Reading a minibinder's interface with a YbhB/YbcL family protein

The surface this binder covers is a stretch of beta strands, bordered by loops and a helix, on a YbhB/YbcL family Raf kinase inhibitor-like protein from Enterobacteriaceae. The binder has 67 residues in three helices. All structures and outcomes here come from a structural model and remain unverified predictions.

The target sequence is MHTRYLMLFCALCGMPALADTPFRLSSPDFTDNAHLAPRFAGNAPDNPNCTGENHSPALNWYDAPANTRSFALLMHDPEGAKGLGVTHLVAYNIPASSSGFVANDLRDGKGYTGGTNTPGNQRWHGPCPPPGTSPHHYTFTLIASDLEPNLPAGLTREALMTRLKGHALGAAGLVGRFSQ

The starting binder is MSEEDRFAEEVARQLLERAKSVDQIYALHQQFVARAVVAGLLTPELYERLLEVFQRAIREQRRREAR

Folding the sequences together gives this model.
């Protein structure tokens, strides 16, 4: 069991990967690791750190693995809640025919089933970091799976990952930064 | 300590040894998750442990950068 993890270390040190995956995630609204525009910040009325319009970015993905039946998408800020982590989006049951979201689809619940994010919502909750801190990194993780797109609504991130066990075919990532 | 725990702790140590910035830690984390999925090694337990150790590595790297 320990020896099968040995190949993953190669990726961490810049050595050639086990396999390069063509499955990739991008946005027309920001490049990987770029700062997100202010309009994408959250707008929750009870949170003074939410200073934006809660627009959700467009996303595009390419070259999904063969046999993909559905996708799941997570957005997570590991620095949120003073380092405890905040999940901003749990999206799943995304059809295999999908190759992206247009602007505000994630805000409006279009094209996915909503799981429960850390604030308790089932849609996109934009960044709301405390002002005056170093930028937080909002990590998007798109997981291709062989599950049928029929999981129940309201799954937490942990529950979704439990359902994906043994079914994940590939993953692609994208990072947006945000500070204020 | 499980095999996932030992592996995740070793990943965190190597990231802190080699990473030059917080941004590099995030890029490596995403790359690692994608490759773990392709290798058939990503379990819920490993995903959660990796998330915890990356969060810790990020906090430590920020402390280094603040010095």
């Amino acid at each position: 069991m320990h020896t099968r993890y040995l190949m993953l270390f190669c990726a961490l040190c810049g050595m050639p990967a086990l396999a390069d995956t063509p499955f990739r995630l991008s946005s027309p609204d920001f490049t990987d690791n770029a700062h997100l525009a202010p309009r994408f910040a959250g707008n929750a009325p009870d949170n003074p750190n939410c200073t934006g319009e809660n627009h959700s970015p467009a996303l595009n993905w390419y070259d999904a693995p063969a046999n993909t039946r559905s996708f799941a998408l997570l957005m997570h800020d590991p620095e949120g809640a003073k380092g405890l982590g905040v999940t901003h989006l749990v999206a799943y049951n995304i059809p295999a025919s999908s190759s992206g979201f247009v602007a505000n689809d994630l805000r409006d619940g279009k094209g996915y089933t909503g799981g429960t994010n850390t604030p308790g919502n089932q849609r996109w909750h934009g960044p709301c970091p405390p002002p005056g801190t170093s930028p937080h990194h909002y990590t998007f993780t798109l997981i291709a799976s062989d599950l049928e797109p029929n999981l129940p609504a309201g799954l937490t991130r942990e529950a979704l990952m439990t359902r994906l066990k043994g079914h994940a075919l590939g993953a692609a990532g994208l990072v947006g930064r945000f500070s204020q | 300590m499980s095999e996932e725990d030992r592996f995740a702790e070793e990943v965190a140590r190597q990231l802190l040894e080699r990473a030059k910035s917080v941004d590099q830690i995030y890029a490596l984390h995403q790359q690692f998750v994608a490759r773990a999925v392709v290798a058939g090694l990503l379990t819920p337990e490993l995903y959660e442990r990796l998330l915890e150790v990356f969060q810790r590595a990020i906090r430590e790297q920020r402390r280094r950068e603040a010095r």

Each mutant is built on the working design, the best so far, and compared with it. At first this is the starting binder, which the model cannot place reliably on the target.

Is R62M predicted to be harmful or helpful to the complex? Harmful. The replacement removes a positive charge from the binder's third helix, but neither version docks convincingly, so no contact explains the loss.

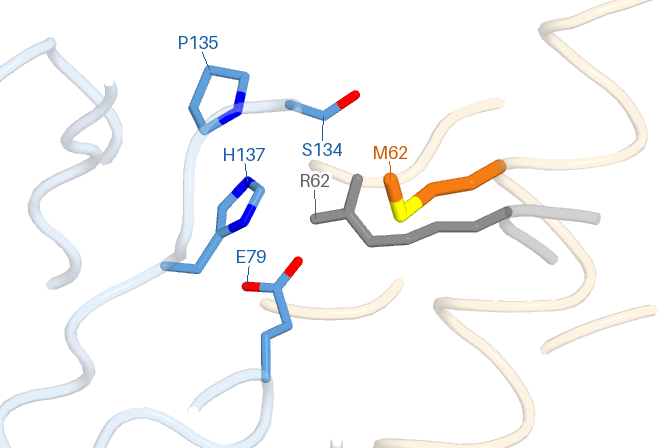
R62M near target E79, S134, P135 and H137, with the old side chain gray, the new one orange and target residues blue. The close-ups each come from a single predicted structure, whose polar contacts are dashed; the text goes by what most predictions agree on, which may be fewer bonds.

Does Y26H hurt or help predicted binding? Neither. Histidine puts a smaller polar ring on the second helix, and the binder's position stays uncertain. The working design stands.

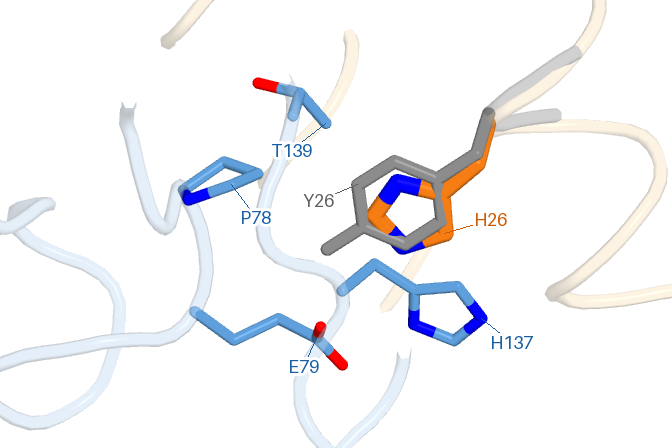
Y26H with target P78, E79, H137 and T139.

Is the Y47K version predicted to bind better than the working design? No, it is poorer. An aromatic ring on the third helix gives way to a flexible, charged chain. With no dependable pose for either, the cause is open.

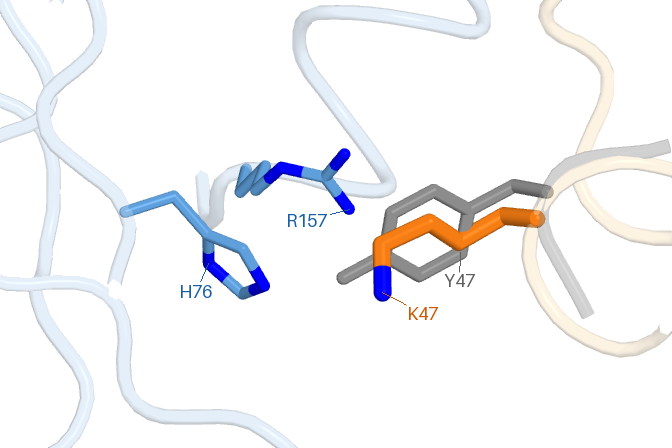
Y47K with target H76 and R157, the old binder overlaid on the new pose.

Is Q55R harmful or helpful to the modelled complex? Helpful. The binder now has a credible pose, in which R55 on the third helix rests against target G83 and hydrogen bonds to its backbone. Glycine leaves the backbone accessible, and arginine's longer reach may let it anchor there. This mutant becomes the working design.

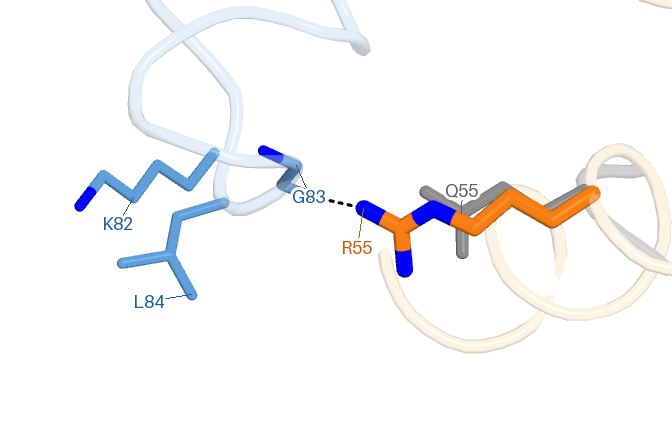
Q55R with target K82, G83 and L84, the old binder overlaid on the new pose.

Does V11A hurt or help predicted binding? It hurts. V11, on the first helix, only grazes target M15, yet with alanine the pose becomes unreliable. So light a contact explains little; valine may instead support the binder's own fold.

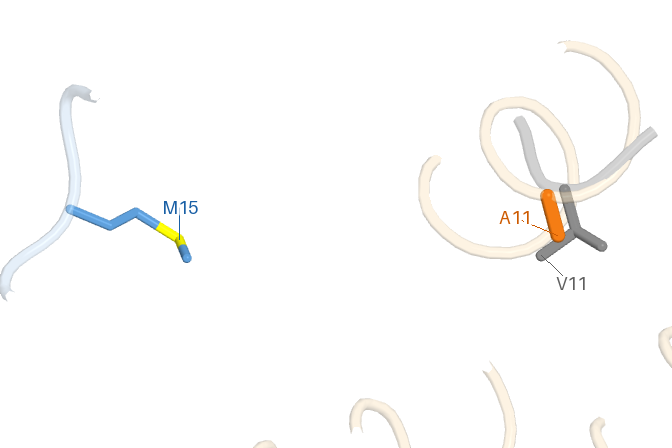
V11A with target M15.

Is the Y26F version expected to be a better binder? No, a poorer one. Binder Y26 lies against target E79 and H137 and hydrogen bonds to E79. Phenylalanine lacks the hydroxyl, and the model loses confidence in the pose. Since histidine was tolerated earlier, this position may need a polar group.

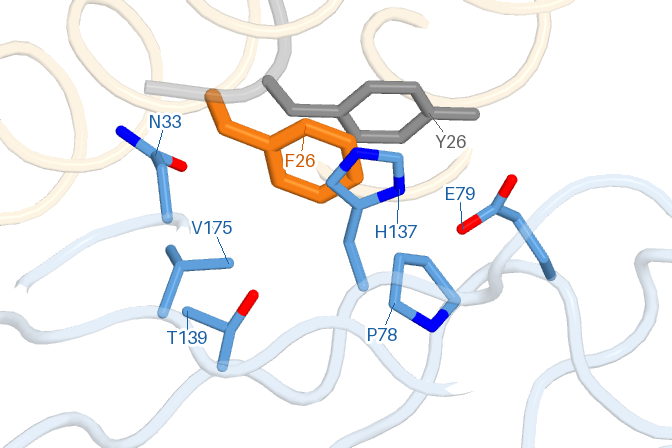
Y26F with target N33, P78, E79, H137, T139 and V175.

Is G40S predicted to harm or help the complex? It harms it. G40, in the loop between the binder's second and third helices, makes no lasting target contact, but the serine mutant has no settled pose. The turn may need a backbone shape that glycine adopts more easily.

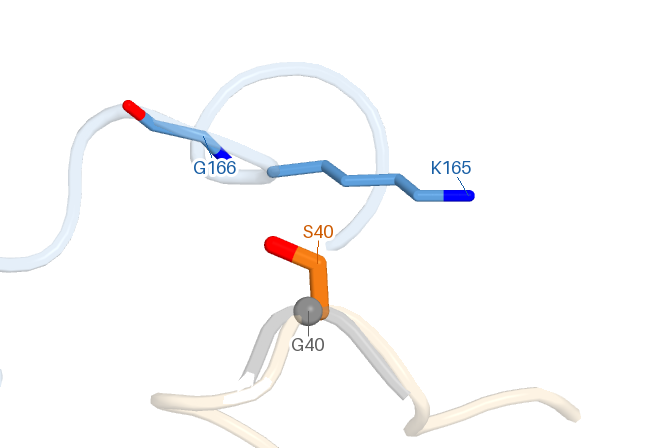
G40S with target K165 and G166, the mutant overlaid on the earlier pose.

Do F32I and A39V together hurt or help predicted binding? They hurt. On the second helix, F32 touches target M15 and A39 touches target P16; the mutant no longer docks reliably. Both new side chains are beta-branched, which helices tend to disfavor, but neither can be blamed alone.

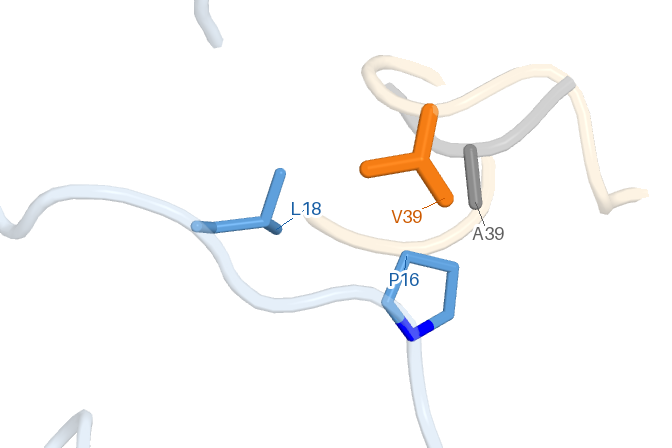
A39V with target P16 and L18, the mutant overlaid on the earlier pose.

Is the version with F54L and R63E predicted to bind better? Yes, far better. Both sit on the third helix. F54 had no steady partner, whereas L54 packs against target P78, a natural match for a nonpolar side chain. Position 63 stays off the target before and after. Binder Y26 gains target T139, while binder E10 and F32 leave target M15. Leucine's fit is a tempting explanation, but the charge reversal may contribute too. Both replacements enter the working design.

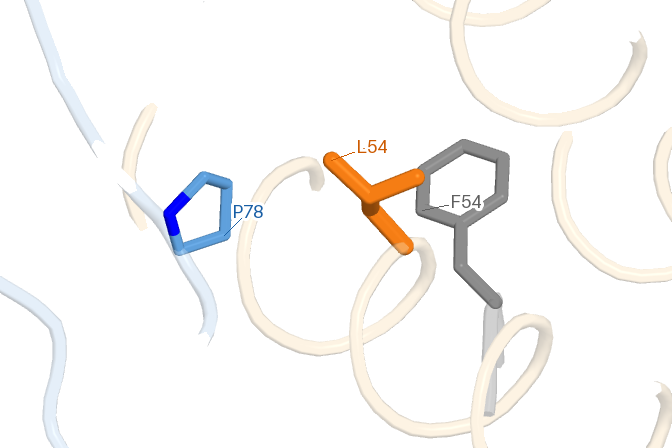
F54L with target P78.

Is R18G harmful or helpful to the modelled complex? Helpful. Neither residue at this first-helix position holds on to the target, so the effect appears indirect. Elsewhere, binder I58 now meets target E79, binder R62 hydrogen bonds to target S134, and binder R35 leaves target A19. Glycine may let the helices settle differently. R18G is carried forward.

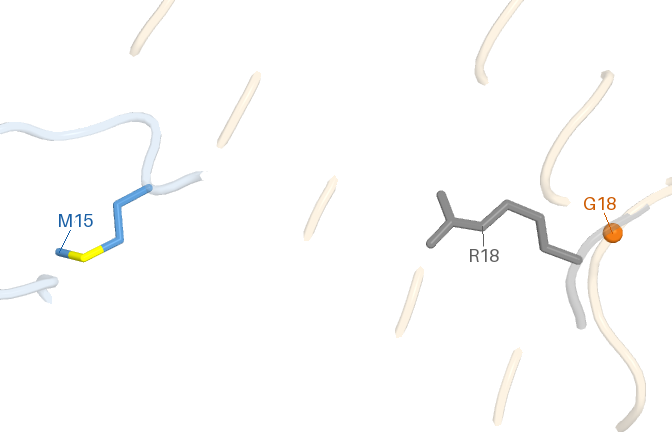
R18G with target M15.

Does L54K hurt or help predicted binding? It hurts badly. Leucine packed against target P78; lysine instead forms a salt bridge with target D32, in a different pose. A charge probably suits the proline patch poorly, and a new salt bridge is no guarantee of a better complex.

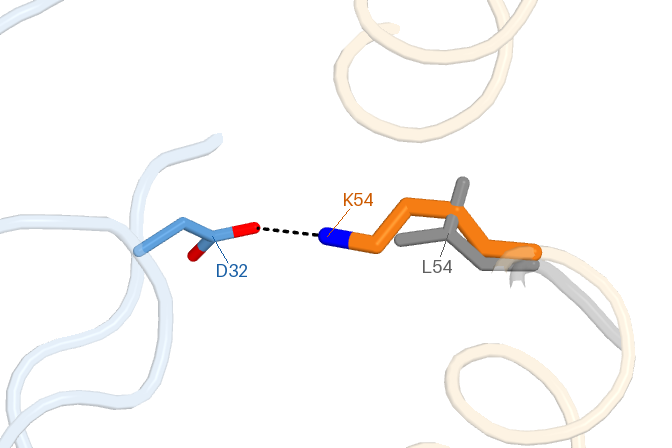
L54K with target D32, the old binder overlaid on the new pose.

Is the Y26N version expected to be a better binder? No, the two are on par. Tyrosine covers target P78, H137 and T139 and hydrogen bonds to E79; asparagine keeps only H137. Binder V22 gains target H137 and binder R55 gains target L84, while binder L51 and R62 lose their links to target H76 and S134. These shifts may balance out. Polarity again seems to matter more than the ring, and Y26 stays.

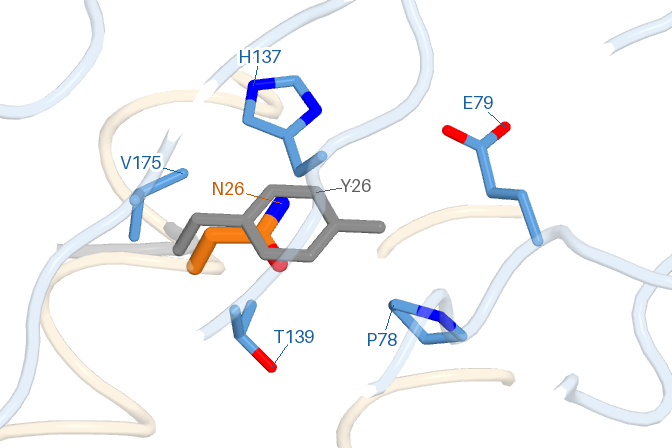
Y26N with target P78, E79, H137, T139 and V175.

Are L51A and I58Y predicted to harm or help the complex? They harm it greatly. On the third helix, L51 packed against target H76, whereas alanine just brushes target P78. Y58 retains isoleucine's contact with target E79 and adds H137. The pose shifts, and binder D23 loses hydrogen bonds to target N33 and H137. Shrinking one side chain while enlarging the other may tilt the binder, though their effects cannot be separated.

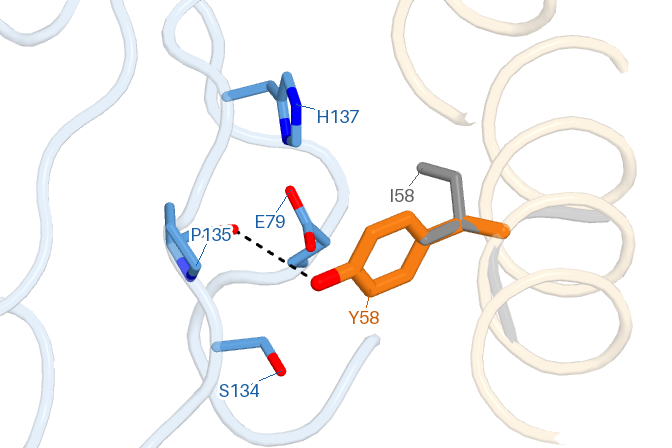
I58Y with target E79, S134, P135 and H137, the old binder overlaid on the new pose.

Do D23N and L51Y hurt or help predicted binding? Neither. On the second helix, N23 preserves aspartate's hydrogen bonds with target N33 and H137, suggesting the charge is dispensable. Y51 keeps target H76, adds P78 and hydrogen bonds to T139. The pose shifts and binder Y47 reaches target L74, but the extra contacts bring no net gain, so the working design is unchanged.

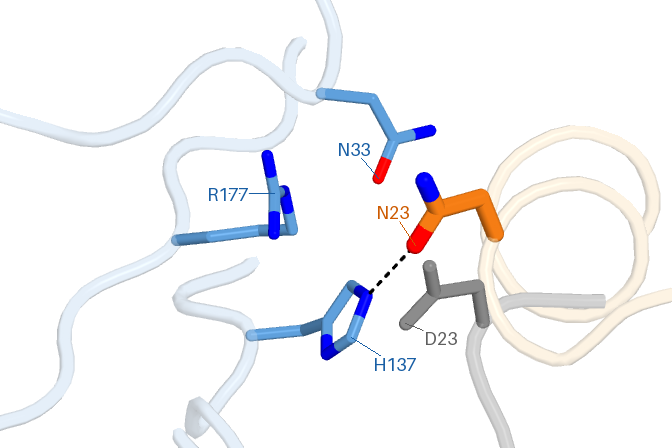
D23N with target N33, H137 and R177.

Is the version with V37K and E48Q predicted to bind better? No, it is far poorer. V37, on the second helix, nestles against target A168, L169, G170 and A171. E48, on the third, forms a salt bridge with target R157, though it is also near the like-charged E158. The mutant has no trustworthy pose. Putting charge on a nonpolar patch, losing the salt bridge, or both could be responsible.

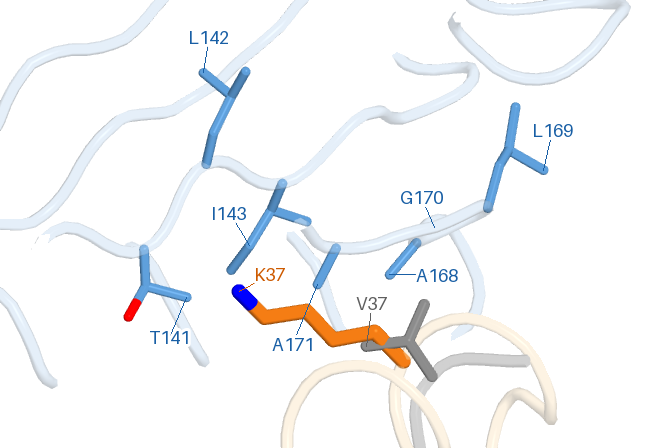
V37K with target T141, L142, I143 and A168 to A171, the mutant overlaid on the earlier pose.

Are L54F and I58K harmful or helpful to the modelled complex? Very harmful. Binder L54 and I58 sat against target P78 and E79, and the mutant cannot be placed with confidence, even though lysine might have paired with that glutamate. This fits a preference for leucine at 54, but I58K may share the blame.

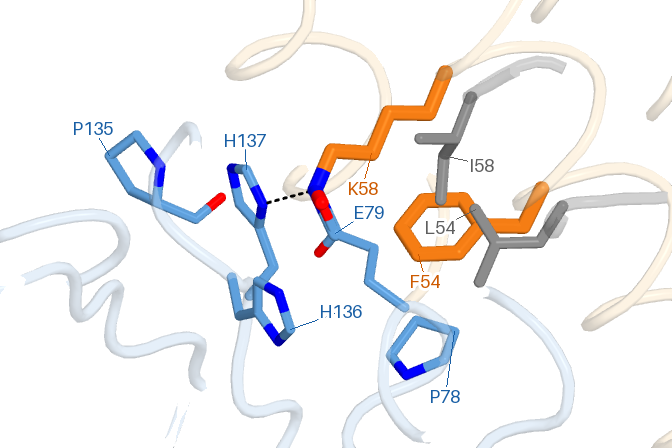
I58K and L54F with target P78, E79, P135, H136 and H137.

The best design overall carries R18G, F54L, Q55R and R63E. It has a confidently modelled interface and is predicted to bind far better than the start.

Its sequence is MSEEDRFAEEVARQLLEGAKSVDQIYALHQQFVARAVVAGLLTPELYERLLEVLRRAIREQREREAR

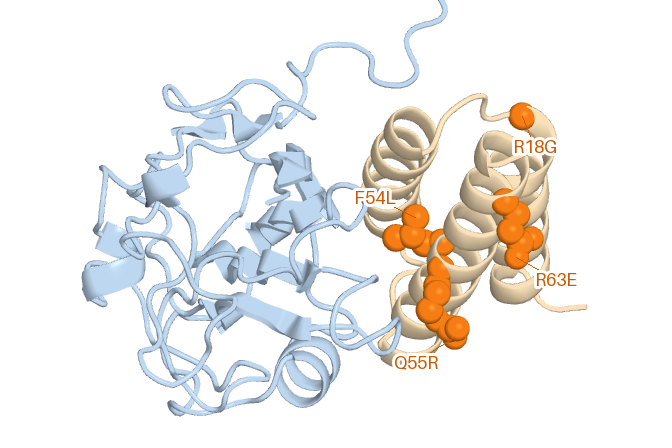
The final complex, target pale blue and binder pale orange, with side chains that differ from the start as orange spheres.

The predictions favor a binder that meets this target with its second and third helices. On the second, they favor hydrogen-bonding side chains at 23, for target N33 and H137, and at 26, beside target E79 and H137. Binder Q30 bonds to target T141 and the F140 backbone, while the small nonpolar A34 and V37 lie on the stretch from target A168 to A171. Binder L42, P44 and Y47 gather around target M161. Of these, 30, 34, 42 and 44 were never varied.

On the third helix, the favored pattern is an acid at 48 for target R157, leucine or tyrosine at 51 for H76, leucine at 54 for P78, arginine at 55 for the G83 backbone, isoleucine at 58 against E79, and arginine at 62 for a salt bridge with E79 and hydrogen bonds to S134 and P135. Away from the interface, the model prefers binder V11, G18 and G40.

The predictions argue against lysine at 47 or 54, phenylalanine at 26 and methionine at 62. Lysine at 37 or 58, glutamine at 48, alanine at 51, tyrosine at 58 and the beta-branched replacements at 32 and 39 are also suspect, though each was seen only alongside another replacement.